The target is the association domain of a eukaryotic calcium/calmodulin-dependent protein kinase II-type protein.

Target sequence: MSITSDHEMYQHIVHDVMKANYELLEAIARNDWVSYEKYVDSTITCFEPEAAGHLIEGTDFHKFYFQQSASSATAKKNKSILASPSHLLPHSETTPSCLNTMARPHVRLLGQHAAVVSYVRLVQFVSENGAVQVKQYEETRIWQNKNMDGWRNVHMHRSQIGTSE

Starting minibinder sequence: GRFRFSDEDREFIFQAMEAAGGKDREAVDLVFDALEEADRDGEIEIDPSDLDLRSMIQLFFEVFREGDTPEQMRETARRAYRRLRRERRR

Here is the predicted structure of the unmutated complex.
């Protein structure tokens, strides 16, 4: 009789949810909405730093940023001040010089079908000066694997720690 | 000050606020008008180099969280803009 031990199954579940979280961050970095939507529940709830005090529901707010990232590349001759963001934002993290790192990640399983993933997210990019800049965020993401359909992010809380200075 | 936000700037913020939970265009325009009036009155000084999309979205969320009347929105917008400017400083 071949049985995976509880510890081995537990370690596989941790690995799978960590992989999903990594792939979600990579989808964000490359501005890949299709992959992002694969790893996010349509009813996700989010706290974002710019929307402090307001719980964002659903994916429309993030879809807006994915769309703005694509539009900024084509609208550079536009005179709009707000169409040309000047500091690192989730959508600006799709430039070729952008790297995402999950520093010191932690996974807490809530049974076999839910998990809390916590980490410091390091976003590294090259500024217009040629200097390497690092932005840091604390992220907590709650994941579910309903009906064995795959891991989906159902809640996210992101706080900005600061910039490197 | 004579600073004016473009129609495109107003549209970008409206789309963001609508996507976040449904503030209507009239509410967004009231906040922009309050900022322009405060700049014209000398109560704030709008510098385009201090602005970006996320900082402006943050300002609008602060204003909508704290007040619904035009007077409340004007006062909150001034305070939030001053905070935005301080955070831009080194």
């Amino acid at each position: 009789m071949s049985i995976t031990s509880d510890h081995e199954m537990y370690q596989h579940i941790v690995h799978d949810v960590m992989k999903a979280n990594y792939e979600l961050l990579e989808a964000i970095a490359r501005n890949d909405w299709v992959s992002y939507e694969k790893y996010v529940d349509s009813t996700i709830t989010c706290f974002e730093p710019e929307a402090a005090g307001h719980l964002i529901e659903g994916t429309d707010f993030h879809k807006f940023y994915f769309q703005q990232s694509a539009s900024s590349a084509t609208a550079k001759k536009n005179k709009s001040i707000l169409a040309s963001p000047s500091h690192l934002l989730p959508h600006s993290e799709t430039t070729p010089s952008c790297l995402n790192t999950m520093a010191r990640p932690h996974v807490r399983l809530l049974g076999q079908h839910a998990a809390v993933v916590s980490y410091v997210r390091l976003v590294q990019f090259v500024s217009e000066n040629g200097a390497v800049q690092v932005k840091q965020y604390e992220e907590t993401r709650i994941w579910q694997n309903k009906n064995m359909d795959g891991w989906r992010n159902v809640h996210m809380h992101r706080s900005q720690i600061g910039t490197s200075e | 000050g004579r600073f004016r936000f473009s129609d495109e700037d107003r549209e970008f913020i409206f789309q963001a606020m609508e996507a976040a939970g449904g503030k209507d265009r009239e509410a967004v325009d009231l906040v922009f008008d309050a900022l322009e009036e405060a700049d014209r009155d000398g109560e704030i000084e709008i510098d385009p180099s201090d602005l970006d999309l996320r900082s402006m979205i943050q300002l609008f969320f602060e204003v909508f969280r704290e007040g619904d009347t035009p007077e409340q929105m004007r006062e909150t917008a001034r305070r939030a803009y001053r905070r935005l400017r301080r955070e831009r400083r080194r």

Every structure and binding outcome described here is computed, not measured.

## Round 1: Ala20→Gly

Ala20, in the binder's first helix, rests against target Phe61 and hydrogen-bonds through its backbone to target His54. The swap to glycine comes out ahead in the prediction and becomes the running best.

Gly20 keeps the hydrogen bond but gives up the packing, while the binder's own Phe61 gains contact with target Ile56. Removing the methyl group may let the helix settle into a tight space.

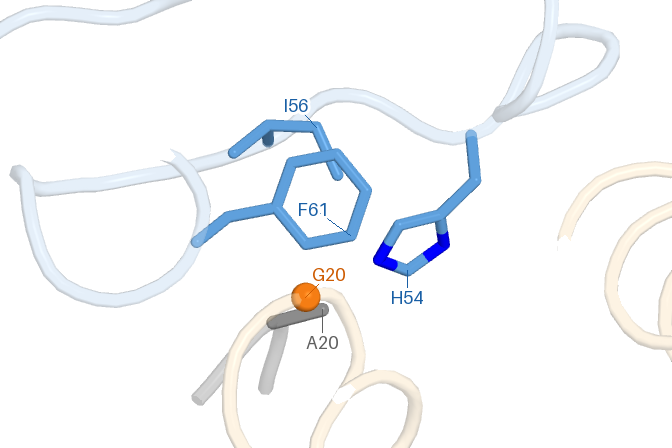
Ala20→Gly, with the old residue in gray, the new in orange, and target His54, Ile56 and Phe61 in blue. Each close-up shows one of several predicted models, with close polar atoms joined by dashes; the discussion ignores those that don't recur across predictions.

## Round 2: Ser6→Ala

Binder Ser6 lies in a loop and only grazes target Lys79 and Ser80. With alanine the prediction is level, so serine stays. Ala6 brushes Lys79 alone, and the hydroxyl seems to matter little.

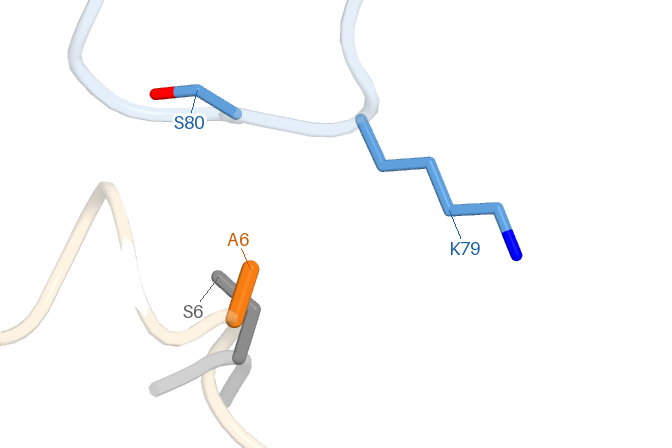
Ser6→Ala beside target Lys79 and Ser80.

## Round 3: Phe12→Leu

From the binder's first helix, Phe12 meets target Gln68, Ser80 and Ala83. Leucine puts the design ahead in the prediction and is carried forward.

Leu12 nestles among target Phe64, Gln68, Leu82 and Ala83. The smaller, branched side chain probably fits this largely hydrophobic patch better than a flat ring.

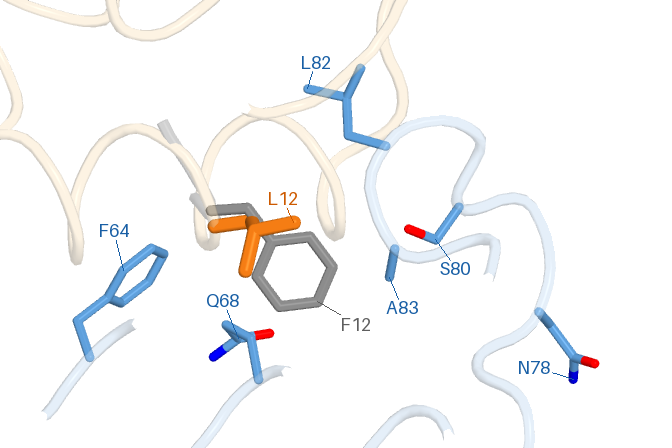
Phe12→Leu among target Phe64, Gln68, Ser80, Leu82 and Ala83.

## Round 4: Asp52→Gln

Asp52, in the loop before the binder's third helix, leans on target His87. Glutamine comes out neither ahead nor behind in the prediction and is set aside. It only skims target Leu82 and Ser86, which suggests that the aspartate's contact is dispensable.

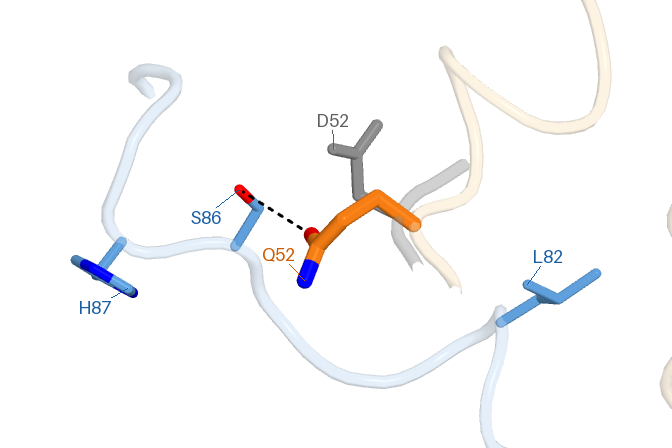
Asp52→Gln near target Leu82, Ser86 and His87.

## Round 5: Gln58→Arg

Gln58, on the binder's third helix, lies against target Glu50. The swap ties in the prediction, leaving the running best unchanged. Arg58 touches the same glutamate but forms no salt bridge, perhaps explaining why the opposite charge brings no gain.

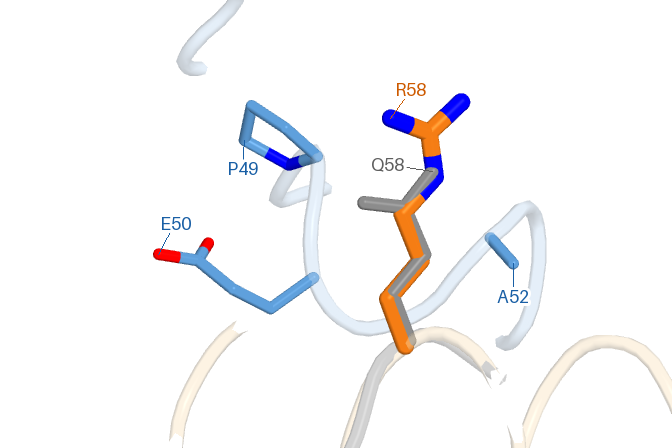
Gln58→Arg beside target Pro49, Glu50 and Ala52.

## Round 6: Leu12→Phe/Gly20→Phe/Leu30→Glu/Ala38→Leu

Binder Leu12 occupies the patch around target Phe64, and Gly20 bonds to target His54. Leu30 and Ala38, in the binder's second helix, have no lasting target contact. Together the swaps come out far behind in the prediction and are dropped.

Phe12 misses target Phe64. Phe20 presses on target Phe61, while binder Phe61 loses both that residue and target Ile56. Crowding by the new ring at position 20 is plausible, but this round cannot separate the four swaps.

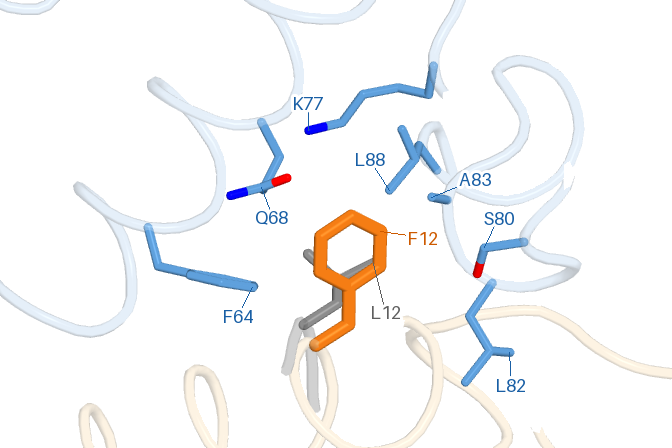
Leu12→Phe among target Phe64, Gln68, Leu82 and Ala83.

## Round 7: Phe61→Ser

Binder Phe61 reaches from the third helix to target Ala51, His54, Ile56 and Phe61. Serine leaves the design far behind in the prediction, and the ring is retained.

No reliable bound arrangement emerges, so new contacts cannot be described. A small polar side chain presumably cannot replace a hydrophobic anchor of this size.

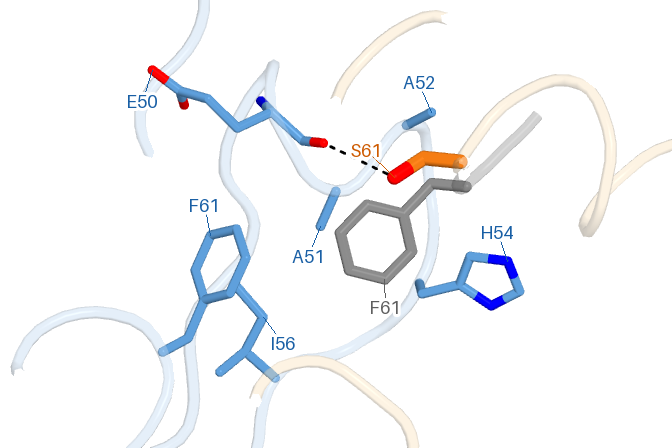
Binder Phe61→Ser with target Ala51, His54, Ile56 and Phe61.

## Round 8: Met73→Leu

Met73, in the binder's fourth helix, makes no consistent contact with the target. The two designs finish level in the prediction, and methionine stays. Leucine is likewise off the interface, where a conservative swap is likely to go unnoticed.

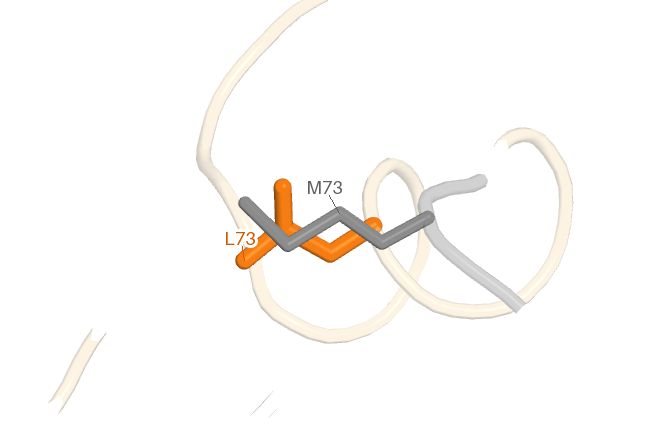
Met73→Leu, with no target residue near enough to draw.

## Round 9: Arg54→Ser

Arg54, on the binder's third helix, forms a salt bridge with target Glu50 and lies against target Tyr65, but sits near the like charge of target Arg158. Serine draws even in the prediction and is not kept.

Ser54 scarcely reaches Glu50 or Tyr65. Relief from repulsion may offset the lost attraction.

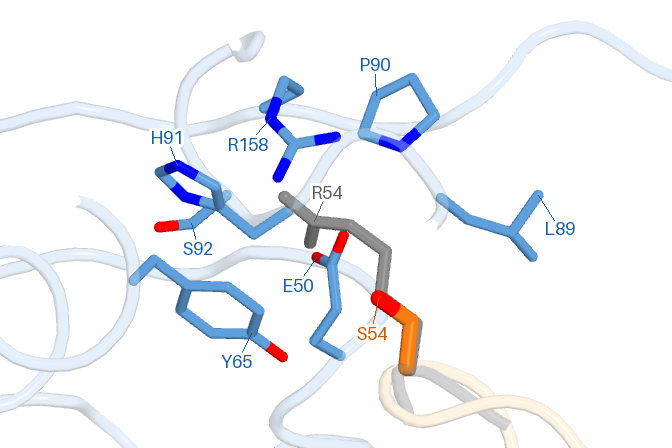
Arg54→Ser near target Glu50, Tyr65 and Arg158.

## Round 10: Gly20→Phe

Binder Gly20 engages target His54 through its backbone alone. In the prediction, phenylalanine falls far behind, so glycine remains.

The ring lies on target His54 and Ile56, but the hydrogen bond disappears and binder Phe61 is parted from Ile56. Glycine leads both alanine and phenylalanine here, suggesting there is little room for a side chain. This swap alone could account for the result of round 6.

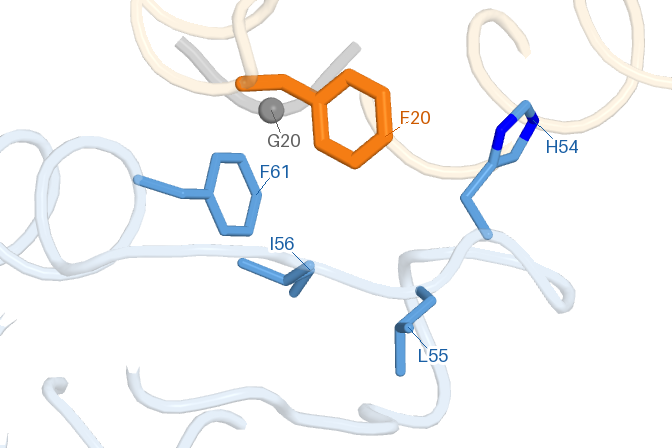
Gly20→Phe beside target His54, Leu55, Ile56 and Phe61.

## Round 11: Asp9→Glu/Ile13→Glu/Arg54→Phe/Arg65→Glu

In the binder's first helix, Asp9 hydrogen-bonds to target Ser80 and the backbone of Ile81 and Leu82, and Ile13 touches that leucine. In its third, Arg54 pairs with target Glu50, and Arg65 bonds to the backbone of target Ala52. The combination lands far behind in the prediction and is discarded.

The binder shifts position. Phe54 meets target Glu50 and Tyr65, and Glu65 bonds to target His54, but Glu9 merely touches target Ile81 and Glu13 has no stable partner. Losing hold of the target's Ser80–Leu82 loop is a likely cause, though no single swap can be blamed.

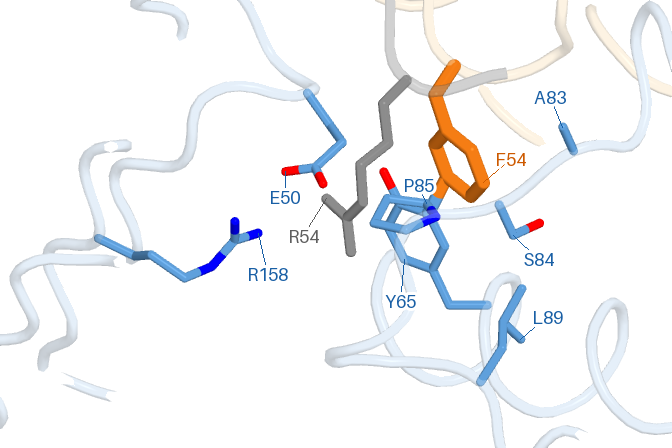
Arg54→Phe near target Glu50, Tyr65 and Arg158.

## Round 12: Gly22→Leu/Asp52→Gln/Ile57→Val/Gln58→Arg

Gly22, in a binder loop, has no regular target partner. Binder Asp52 touches target His87, and Gln58 target Glu50, while Ile57 on the third helix meets target Glu50, Phe61 and Tyr65. This set comes out ahead in the prediction, and all four swaps enter the running best.

Leu22 now covers target His54, Val57 contacts only target Phe61, and Gln52 and Arg58 keep their predecessors' partners. Binder Ala19 gains a backbone hydrogen bond with target Phe61, binder Leu53 reaches target Tyr65, and binder Arg54 is no longer close to target Arg158. Since Gln52 and Arg58 were each neutral alone, the gain may come from the added leucine packing, the smaller valine or the combination.

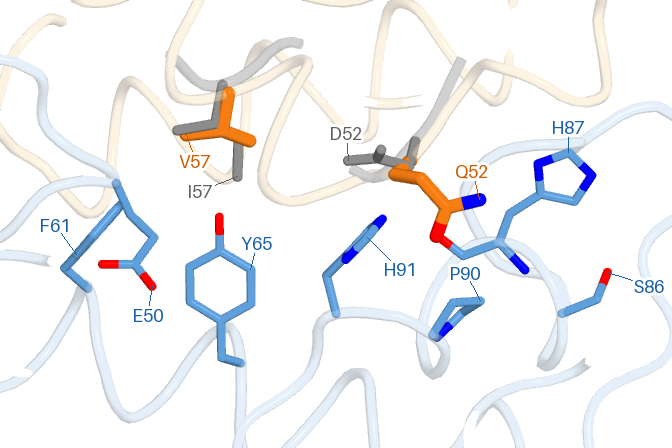
Ile57→Val/Asp52→Gln with target Glu50, Phe61, Tyr65 and His87.

## Round 13: Arg90→Tyr

At the binder's C-terminus, Arg90 just brushes target Glu165. The prediction hardly moves, and arginine stays. Tyr90 finds no lasting contact, so this end probably contributes little.

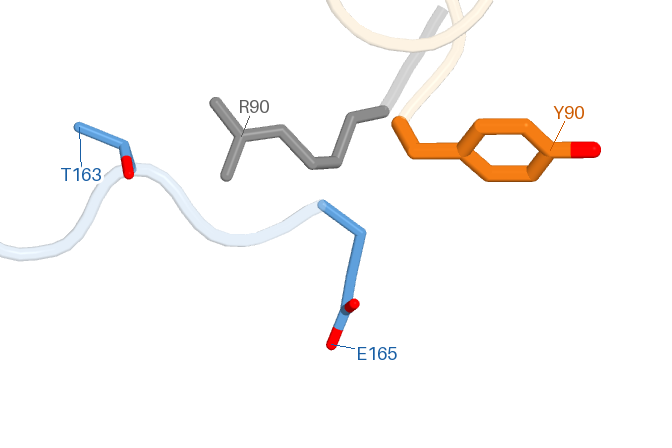
Arg90→Tyr near target Thr163 and Glu165.

## Round 14: Ile13→Tyr/Leu53→Val/Arg54→Leu/Arg88→His

Binder Ile13 touches target Leu82. Binder Leu53 sits among target Phe64, Tyr65, Leu82 and Leu88 and shares a backbone hydrogen bond with target His87. Its neighbor Arg54 meets target Glu50 and Tyr65 and bonds to target Ser92, while Arg88, in the binder's fourth helix, is off the interface. The prediction places these swaps far behind, and none is kept.

The binder moves, and its Asp9 loses the bond to target Ser80. Leu54 contacts target Glu50, Tyr65, Ile81 and Leu88, but Val53 retains only Tyr65, and neither Tyr13 nor His88 engages the target. Valine may be too short for the hydrophobic patch, although its effect is not isolated.

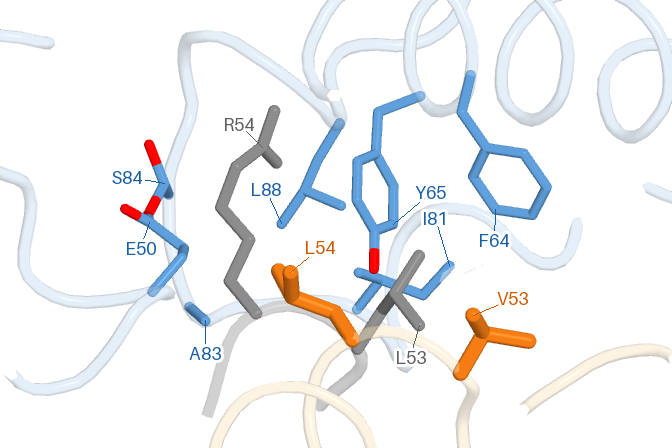
Arg54→Leu/Leu53→Val among target Glu50, Phe64, Tyr65, Ile81 and Leu88.

## Round 15: Ile13→Met

Binder Ile13 rests on target Leu82. Methionine comes out about even in the prediction, so the running best stands. Met13 only grazes that leucine, and binder Gln52 loses target His87, suggesting that neither contact is decisive.

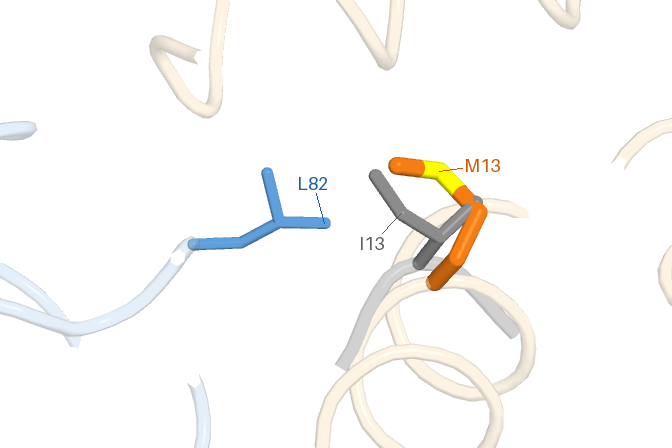
Ile13→Met beside target Leu82.

## What the predictions favor

The overall best is the design from round 12, far ahead of the start in the prediction. It carries Phe12→Leu/Ala20→Gly/Gly22→Leu/Asp52→Gln/Ile57→Val/Gln58→Arg.

Final sequence: GRFRFSDEDRELIFQAMEAGGLKDREAVDLVFDALEEADRDGEIEIDPSDLQLRSMVRLFFEVFREGDTPEQMRETARRAYRRLRRERRR

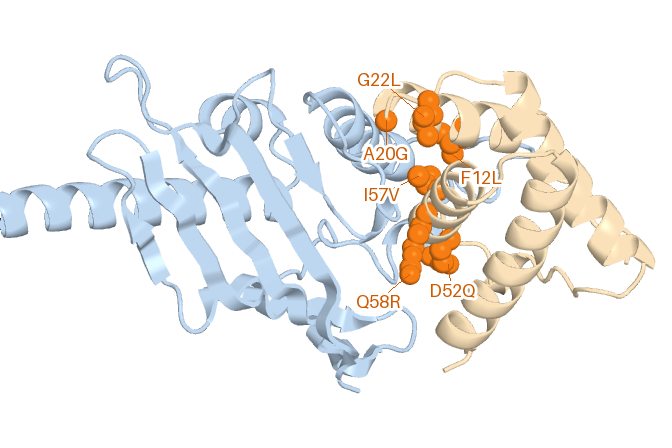
The final complex, with the target in pale blue, the binder in pale orange and the changed side chains as orange spheres.

The predictions favor hydrophobic side chains sized to their sites: an aromatic ring at binder position 61 against target Ala51, His54, Ile56 and Phe61, and leucine at position 12 against target Phe64 and Leu82. They also favor glycine at position 20, where space appears tight.

Other preferences rest on modelled contacts and grouped swaps, and are less certain. These include binder Asp9 bonding to the target's Ser80–Leu82 loop, Leu53 filling the patch by target Tyr65, Leu22 and Val57 meeting target His54 and Phe61 respectively, and Arg65 bonding to target Ala52.

Binder positions 6, 13, 52, 54, 58, 73 and 90 each tolerate the single swap tried. The predictions argue against a bulky residue at 20, a small polar one at 61, and combinations that loosen the binder's hold on the target's Ser80–Leu82 loop.